# Side-chain swaps in a minibinder for a Pseudomonas addiction module component

The target was an addiction module component from Pseudomonas, or possibly one domain of it. The site was a helical surface on which charged side chains lay among aromatic and aliphatic ones.

Target sequence: MNAFTNRLTPAQERRLCALDAWYQALDDIALRKESPDAYHEELLRQSDEMDRLRIVSWQEWRDLRIKADLAFLRAVAGEDYHRVGQVSDGDVAVDDQG

Starting minibinder, 84 residues: GLSPKEKKELKLRRYKHKLAVRRIRTDGNRMLSELSGYLTDAEIAEIRSILSAIEGLTSEDLATALSYLARVAAIVLRRRERQQ

Predicted complex (target, then binder):
Amino acid sequence: MNAFTNRLTPAQERRLCALDAWYQALDDIALRKESPDAYHEELLRQSDEMDRLRIVSWQEWRDLRIKADLAFLRAVAGEDYHRVGQVSDGDVAVDDQG
Amino acid sequence: GLSPKEKKELKLRRYKHKLAVRRIRTDGNRMLSELSGYLTDAEIAEIRSILSAIEGLTSEDLATALSYLARVAAIVLRRRERQQ
Repeated sequence: MNAFTNRLTPAQERRLCALDAWYQALDDIALRKESPDAYHEELLRQSDEMDRLRIVSWQEWRDLRIKADLAFLRAVAGEDYHRVGQVSDGDVAVDDQG
Repeated sequence: GLSPKEKKELKLRRYKHKLAVRRIRTDGNRMLSELSGYLTDAEIAEIRSILSAIEGLTSEDLATALSYLARVAAIVLRRRERQQ
């Protein structure tokens, strides 16, 4: 007789797996070095897929795309761009002009 | 000419501008295509105006447009939530 376990629902598991895959793509140093454009597009593709499947809210989807843009800027700028993945409410990659 | 550091800074500014334009197009087009039923006519017209003018917007105008789109998106998603 099995004891009760705290299992994730299928929806919760899909969400955790999708987010984990996204963060693994963020840390894909080889792809980032080989092709910053492909790296960026893969992060955006996964973000859009999670939104299409309703795994993330619209606000979470926007936040993931903002993080992808900042990661792209770091990849093309090397190590001297901002150095922080700051994400502001209502803000985008066009920040800190003044 | 420009120093290597100045060239790098100009390149980054251009990337930032292109990403902002892409963000406005993505958010604006998504609202028009997926949330138009929850937008007022005035909101639709303003979003279309922003998209139409996008290539001529200054960095300040881009920031204003992004703030507007974020605000409208929040309102529209609440309207949709109330109608479900």

All structures here were predicted, and each binding outcome was computed from the modelled interface rather than measured. Every trial was made on, and compared with, the best design so far, called the parent sequence.

Trial 1. The swaps L19T and S59N together scored far below the parent sequence. L19, in the binder's first helix, had rested against target D69, F72 and L73, while S59 lay in a loop without lasting contact. The variant could not be placed reliably on the target. A polar hydroxyl beside two nonpolar target side chains was a plausible cause, although the swaps were not separated.

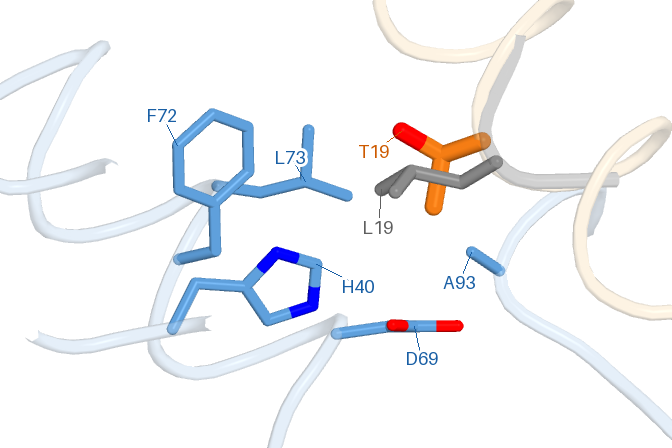
L19T laid onto the parent pose near target D69, F72 and L73, with the old side chain gray, the new one orange and target residues blue. Here and below, any dashes link polar atoms that lie close in one sampled model; the text goes by what most predictions agree on, which may be fewer bonds.

Trial 2. With K16G and L66F, predicted affinity was lower. Binder K16 had leaned on target L73, whereas L66, in the binder's third helix, had no regular partner. No dependable pose emerged. Glycine may have both removed packing and loosened the first helix, but the bulkier phenylalanine could also have contributed.

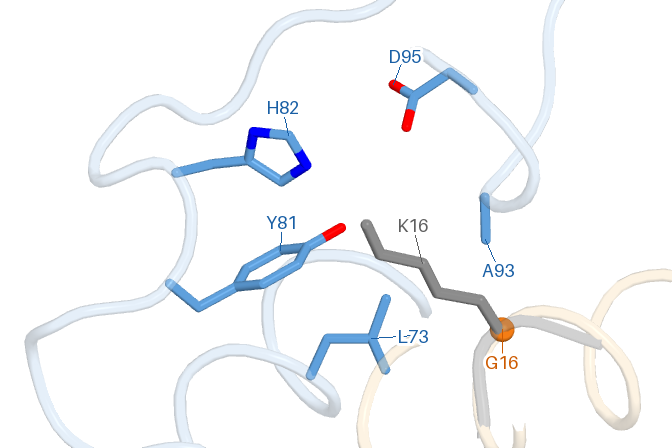
K16G superimposed on the parent pose, near target L73, Y81 and H82.

Trial 3. R22E alone scored far below the parent sequence. This first-helix arginine had formed a salt bridge with target E41, despite lying close to target R65. The variant's placement was uncertain, but reversing the charge presumably turned attraction to E41 into repulsion, which the nearby positive charge did not offset.

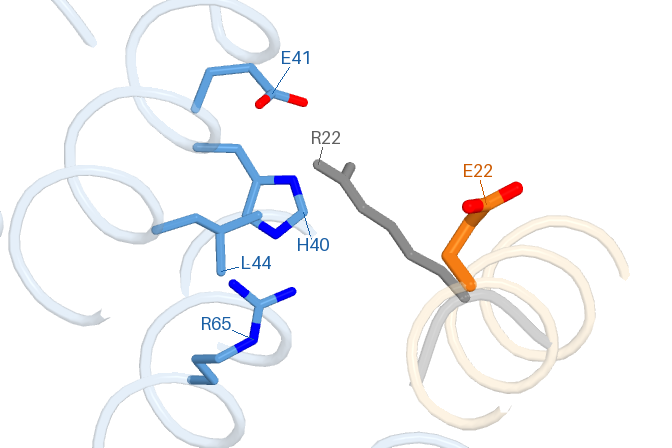
R22E laid onto the parent pose beside target E41, L44 and R65.

Trial 4. Predicted affinity was much lower after L19R and R23H. Binder L19 had covered target F72 and L73, and one turn along, R23 had touched target I66 and paired with target D69. The model found no convincing arrangement. Either a charge on the nonpolar patch or the loss of the long, cationic arginine could have been responsible.

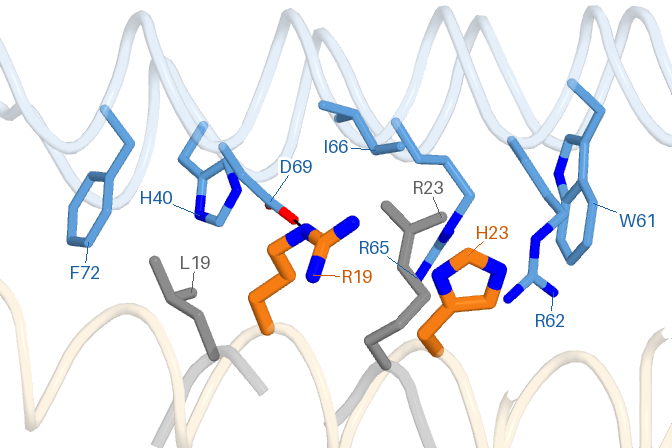
R23H and L19R with target R62, I66, D69 and F72.

Trial 5. Combining K16V with L19R also scored far below the parent sequence. Both original side chains had met target L73, and again no reliable pose was obtained. The recurrence of L19R suggested that arginine was unsuited to this patch, though it was never tested alone.

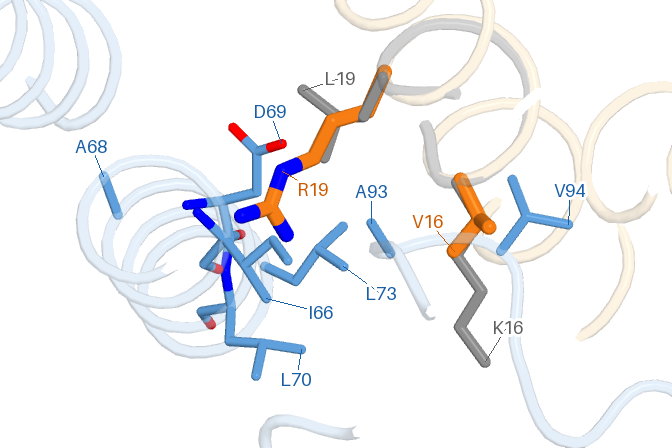
L19R and K16V on the parent pose, near target I66, D69 and L73.

Trial 6. Y15A with R78K left predicted affinity about unchanged. The binder's tyrosine had lain against target F72 and V76, whereas alanine only grazed target F72 and L73. Binder position 78 made no persistent contact with either side chain. The large ring in the first helix thus appeared dispensable.

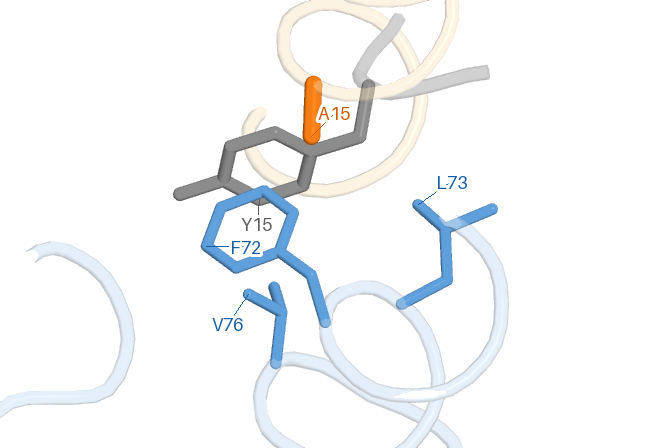
Y15A facing target F72, L73 and V76.

Trial 7. The single swap L77Y scored below the parent sequence. Leucine in the third helix had packed against target W58. Tyrosine held no lasting contact, and the binder took a different pose, perhaps because the longer, rigid ring did not fit where leucine had.

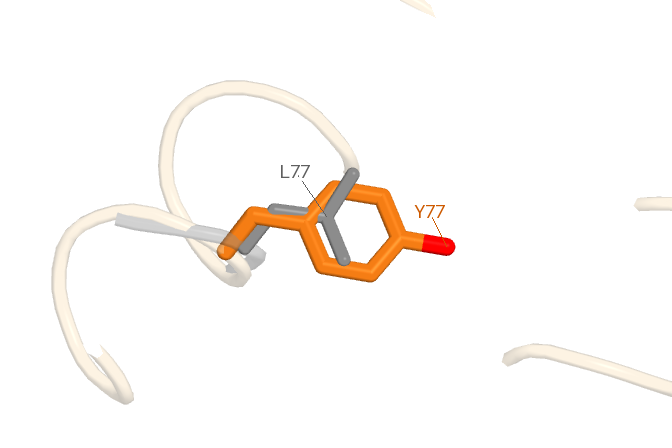
L77Y with the old binder laid onto the new pose and no target residue near enough to draw.

Trial 8. Y15G and D27G gave much lower predicted affinity. Besides the ring at binder position 15, they removed an aspartate that had touched target W58 and formed a salt bridge with target R62. The resulting complex was poorly defined. Loss of that pairing was one possible cause, and the flexibility of two glycines in one helix was another.

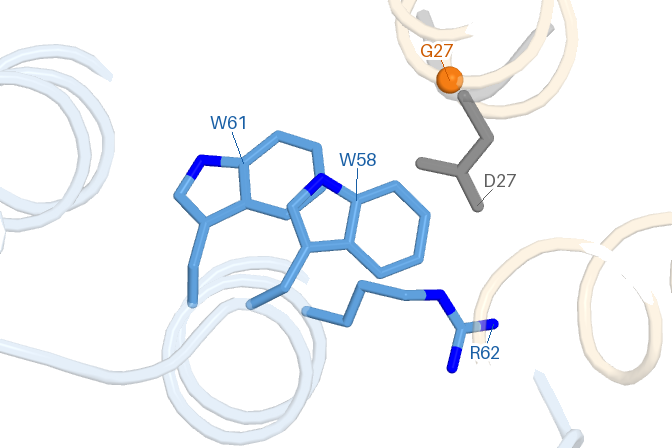
D27G overlaid on the parent pose near target W58, W61 and R62.

Trial 9. Y15A together with L19V scored far above the parent sequence, and both swaps were carried forward. In a shifted pose, alanine still met target F72 and V76, and valine retained target D69, F72 and L73. Binder K11 now reached target V76 and binder K18 paired with target D37, while binder K8 lost its salt bridge to target D80. The smaller nonpolar side chains may have let the helix settle more favorably. Trial 6 pointed toward valine or the combination, rather than alanine alone.

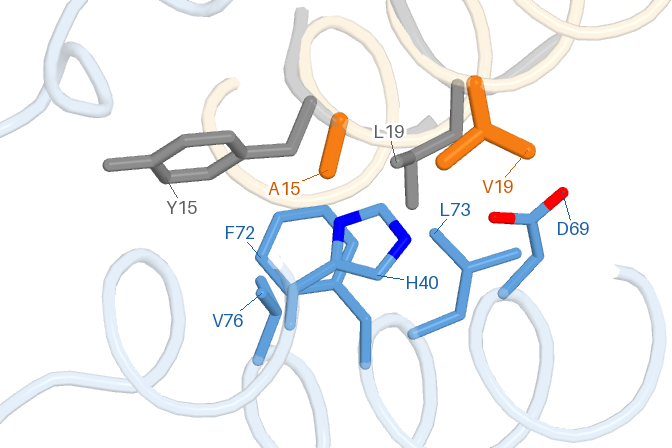
L19V and Y15A near target D69, F72, L73 and V76, with the old binder laid onto the new pose.

Trial 10. K11R scored about level with the new parent sequence. Lysine had packed against target V76, which arginine only brushed. The swap preserved a long, positive side chain, and the exact packing there seemed to matter little.

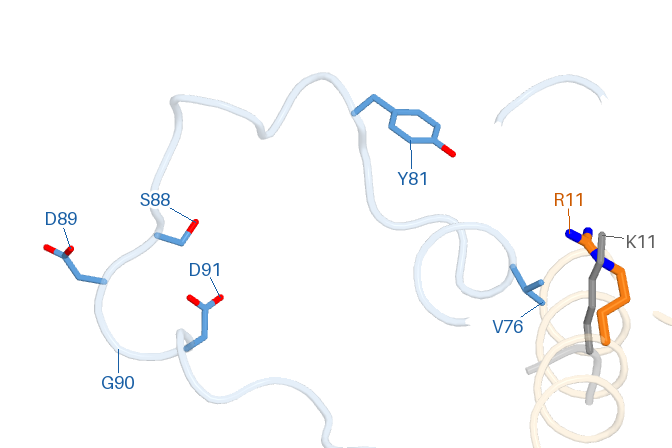
K11R near target V76 and Y81.

Trial 11. For K11F with R22K, predicted affinity was far lower. Phenylalanine kept the contact with target V76. Lysine kept the salt bridge to target E41 but, as the pose shifted, lost arginine's packing against target L44. This hinted that binder position 22 needed arginine's shape as well as its charge, although K11F could not be excluded.

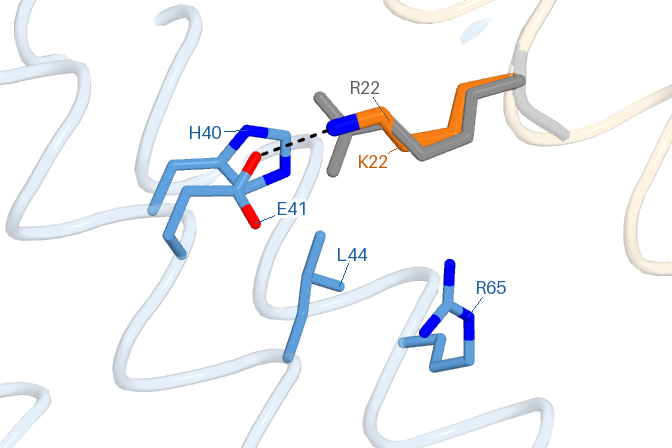
R22K beside target E41, L44 and R65, with the old binder on the new pose.

Trial 12. A15W and R22Y scored far below the parent sequence. Binder A15 had fitted against target F72 and V76, and binder R22 had engaged target E41 and L44. No trustworthy pose remained. Tyrosine could not supply the salt bridge, and tryptophan may have crowded the site that alanine had occupied.

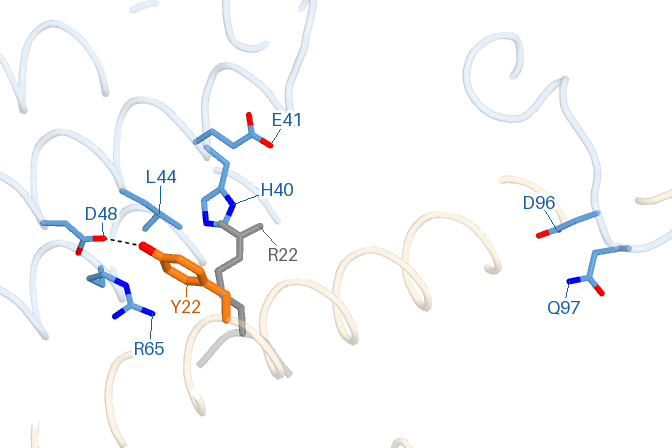
R22Y among target H40, E41, L44 and R65.

Trial 13. Predicted affinity was higher with A73D and R80Y, and both third-helix swaps entered the parent sequence. Binder position 73 exchanged packing against target W58 for a salt bridge with target R62. Tyrosine reached W58 from a previously unengaged position, and the binder's V76 joined it as the pose moved. Binder D27 and R30 lost packing against target R62 and W61, respectively. The new charge pair and wider coverage of the tryptophan probably outweighed those losses, but neither swap was isolated.

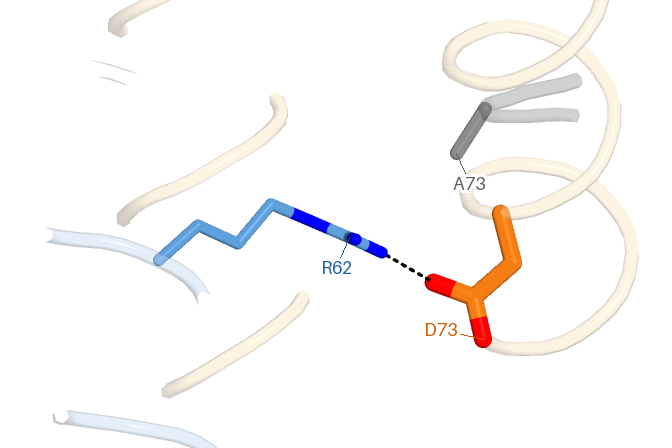
A73D beside target R62, with the old binder superimposed on the new pose.

Trial 14. R23V scored far below the parent sequence. Arginine had lain against target I66, though near the like charge of target R62, and valine made only glancing contact with target D69. Relief of that repulsion apparently counted for less than the reach of the long side chain.

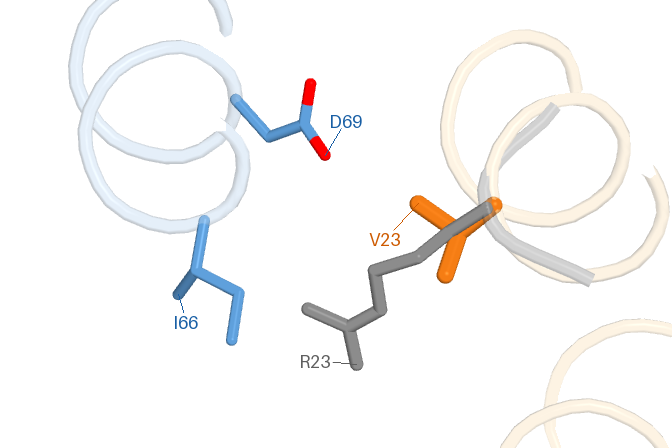
R23V near target I66 and D69.

Trial 15. After L12W, predicted affinity was essentially the same. Leucine had contacted target V76 and A77, while tryptophan contacted target L73 and A77. Binder K16 lost its hold on L73, and binder M31 gained one on target W58. The larger ring seemed to redistribute packing without net benefit.

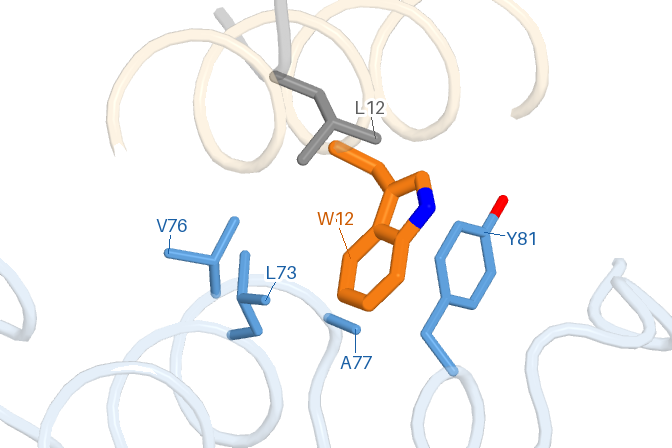
L12W against target L73, V76 and A77.

Trial 16. The pair R22P and D73G scored far below the parent sequence. The salt bridges to target E41 and R62 both disappeared: proline only skimmed target R65, and glycine scarcely met target W58 and R62. Proline probably also distorted the first helix. New contacts in the shifted pose, including binder T26 with target W61 and binder L77 with target Q59, did not compensate.

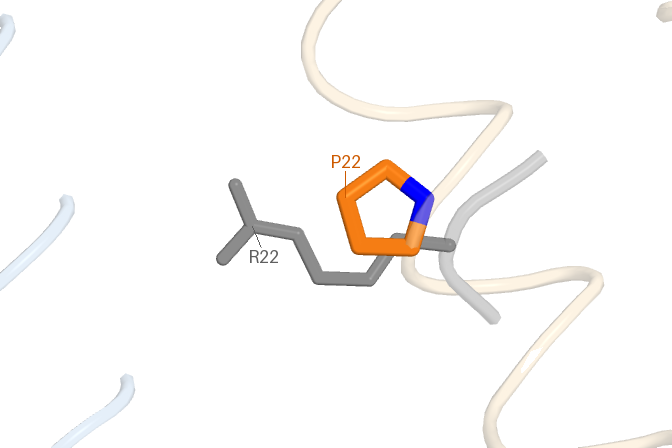
R22P with the old binder on the new pose and no target residue within drawing distance.

Trial 17. V19W lowered predicted affinity. Tryptophan kept valine's contacts with target D69 and F72 and added a hydrogen bond to D69, but it lost target L73. The pose shifted, bringing binder R23 against target L44. A compact fit across the patch appeared to be worth more than the added hydrogen bond.

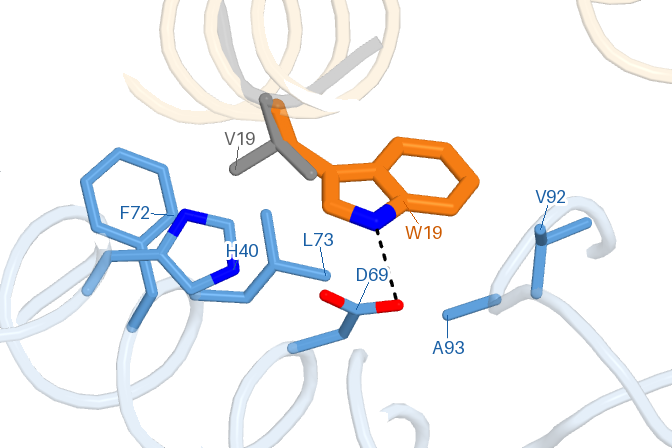
V19W near target D69, F72 and L73, with the old binder laid onto the new pose.

Trial 18. K8R with L35F scored on a par with the parent sequence. Binder K8 had no stable contact by this stage, and arginine only just reached target A77. Phenylalanine lay against target W58 as leucine had. Binder M31 and R79 also met W58 in an adjusted pose, so the contacts did not explain the lack of gain.

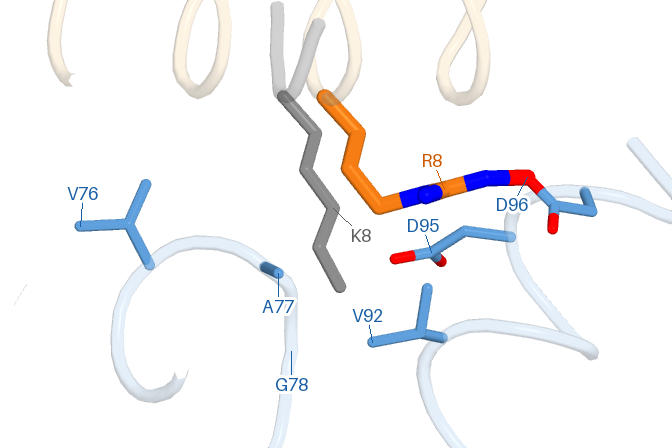
K8R near target V76, A77 and G78.

Trial 19. R79V scored above the parent sequence and was kept. The third-helix arginine had lacked a consistent partner, whereas valine packed against target W58. With a shift in pose, binder Q83 formed a hydrogen bond to W58 and binder D27 regained packing against target R62. A short nonpolar side chain probably suited the indole ring better than a flexible, charged one.

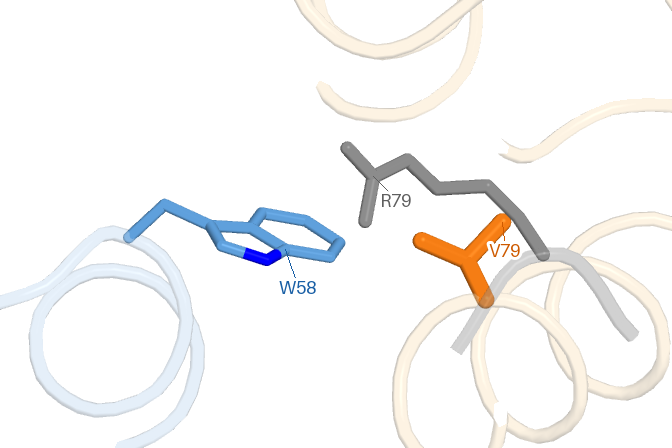
R79V beside target W58.

The best design was that of trial 19. It carried Y15A, L19V, A73D, R79V and R80Y, its interface was confidently modelled, and its predicted affinity was far higher than that of the start.

Final sequence: GLSPKEKKELKLRRAKHKVAVRRIRTDGNRMLSELSGYLTDAEIAEIRSILSAIEGLTSEDLATALSYLARVDAIVLRVYERQQ

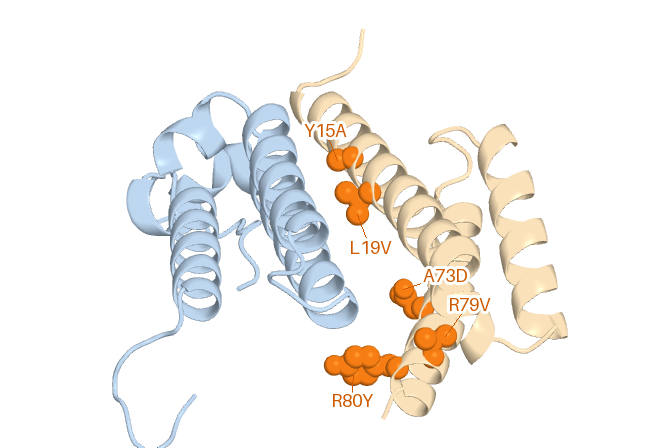
The final complex, with the target pale blue, the binder pale orange and side chains that differ from the start as orange spheres.

The predictions favored a binder that covered two nonpolar areas and matched the charges around them. The target patch of F72, L73 and V76 was best served by the compact pair of binder A15 and V19, flanked by binder L12 and K16. Target W58 was surrounded by the binder's aliphatic L35, V76 and V79, with a hydrogen bond from binder Q83, while binder Y80 finally rested on target Q59.

Among the charges, the predictions favored arginine at binder position 22, for target E41 and L44, and at position 23, for target I66 and D69. In the final model, the binder's acidic D27 and D73 paired with target R62, and its basic K11, K18 and R30 met further target carboxylates. Replacing either central arginine, or placing a large ring at binder position 19 or 77, lowered predicted affinity. Polar or charged residues at position 19, and glycine or proline in the contacting helices, also appeared best avoided, although that evidence came only from paired swaps.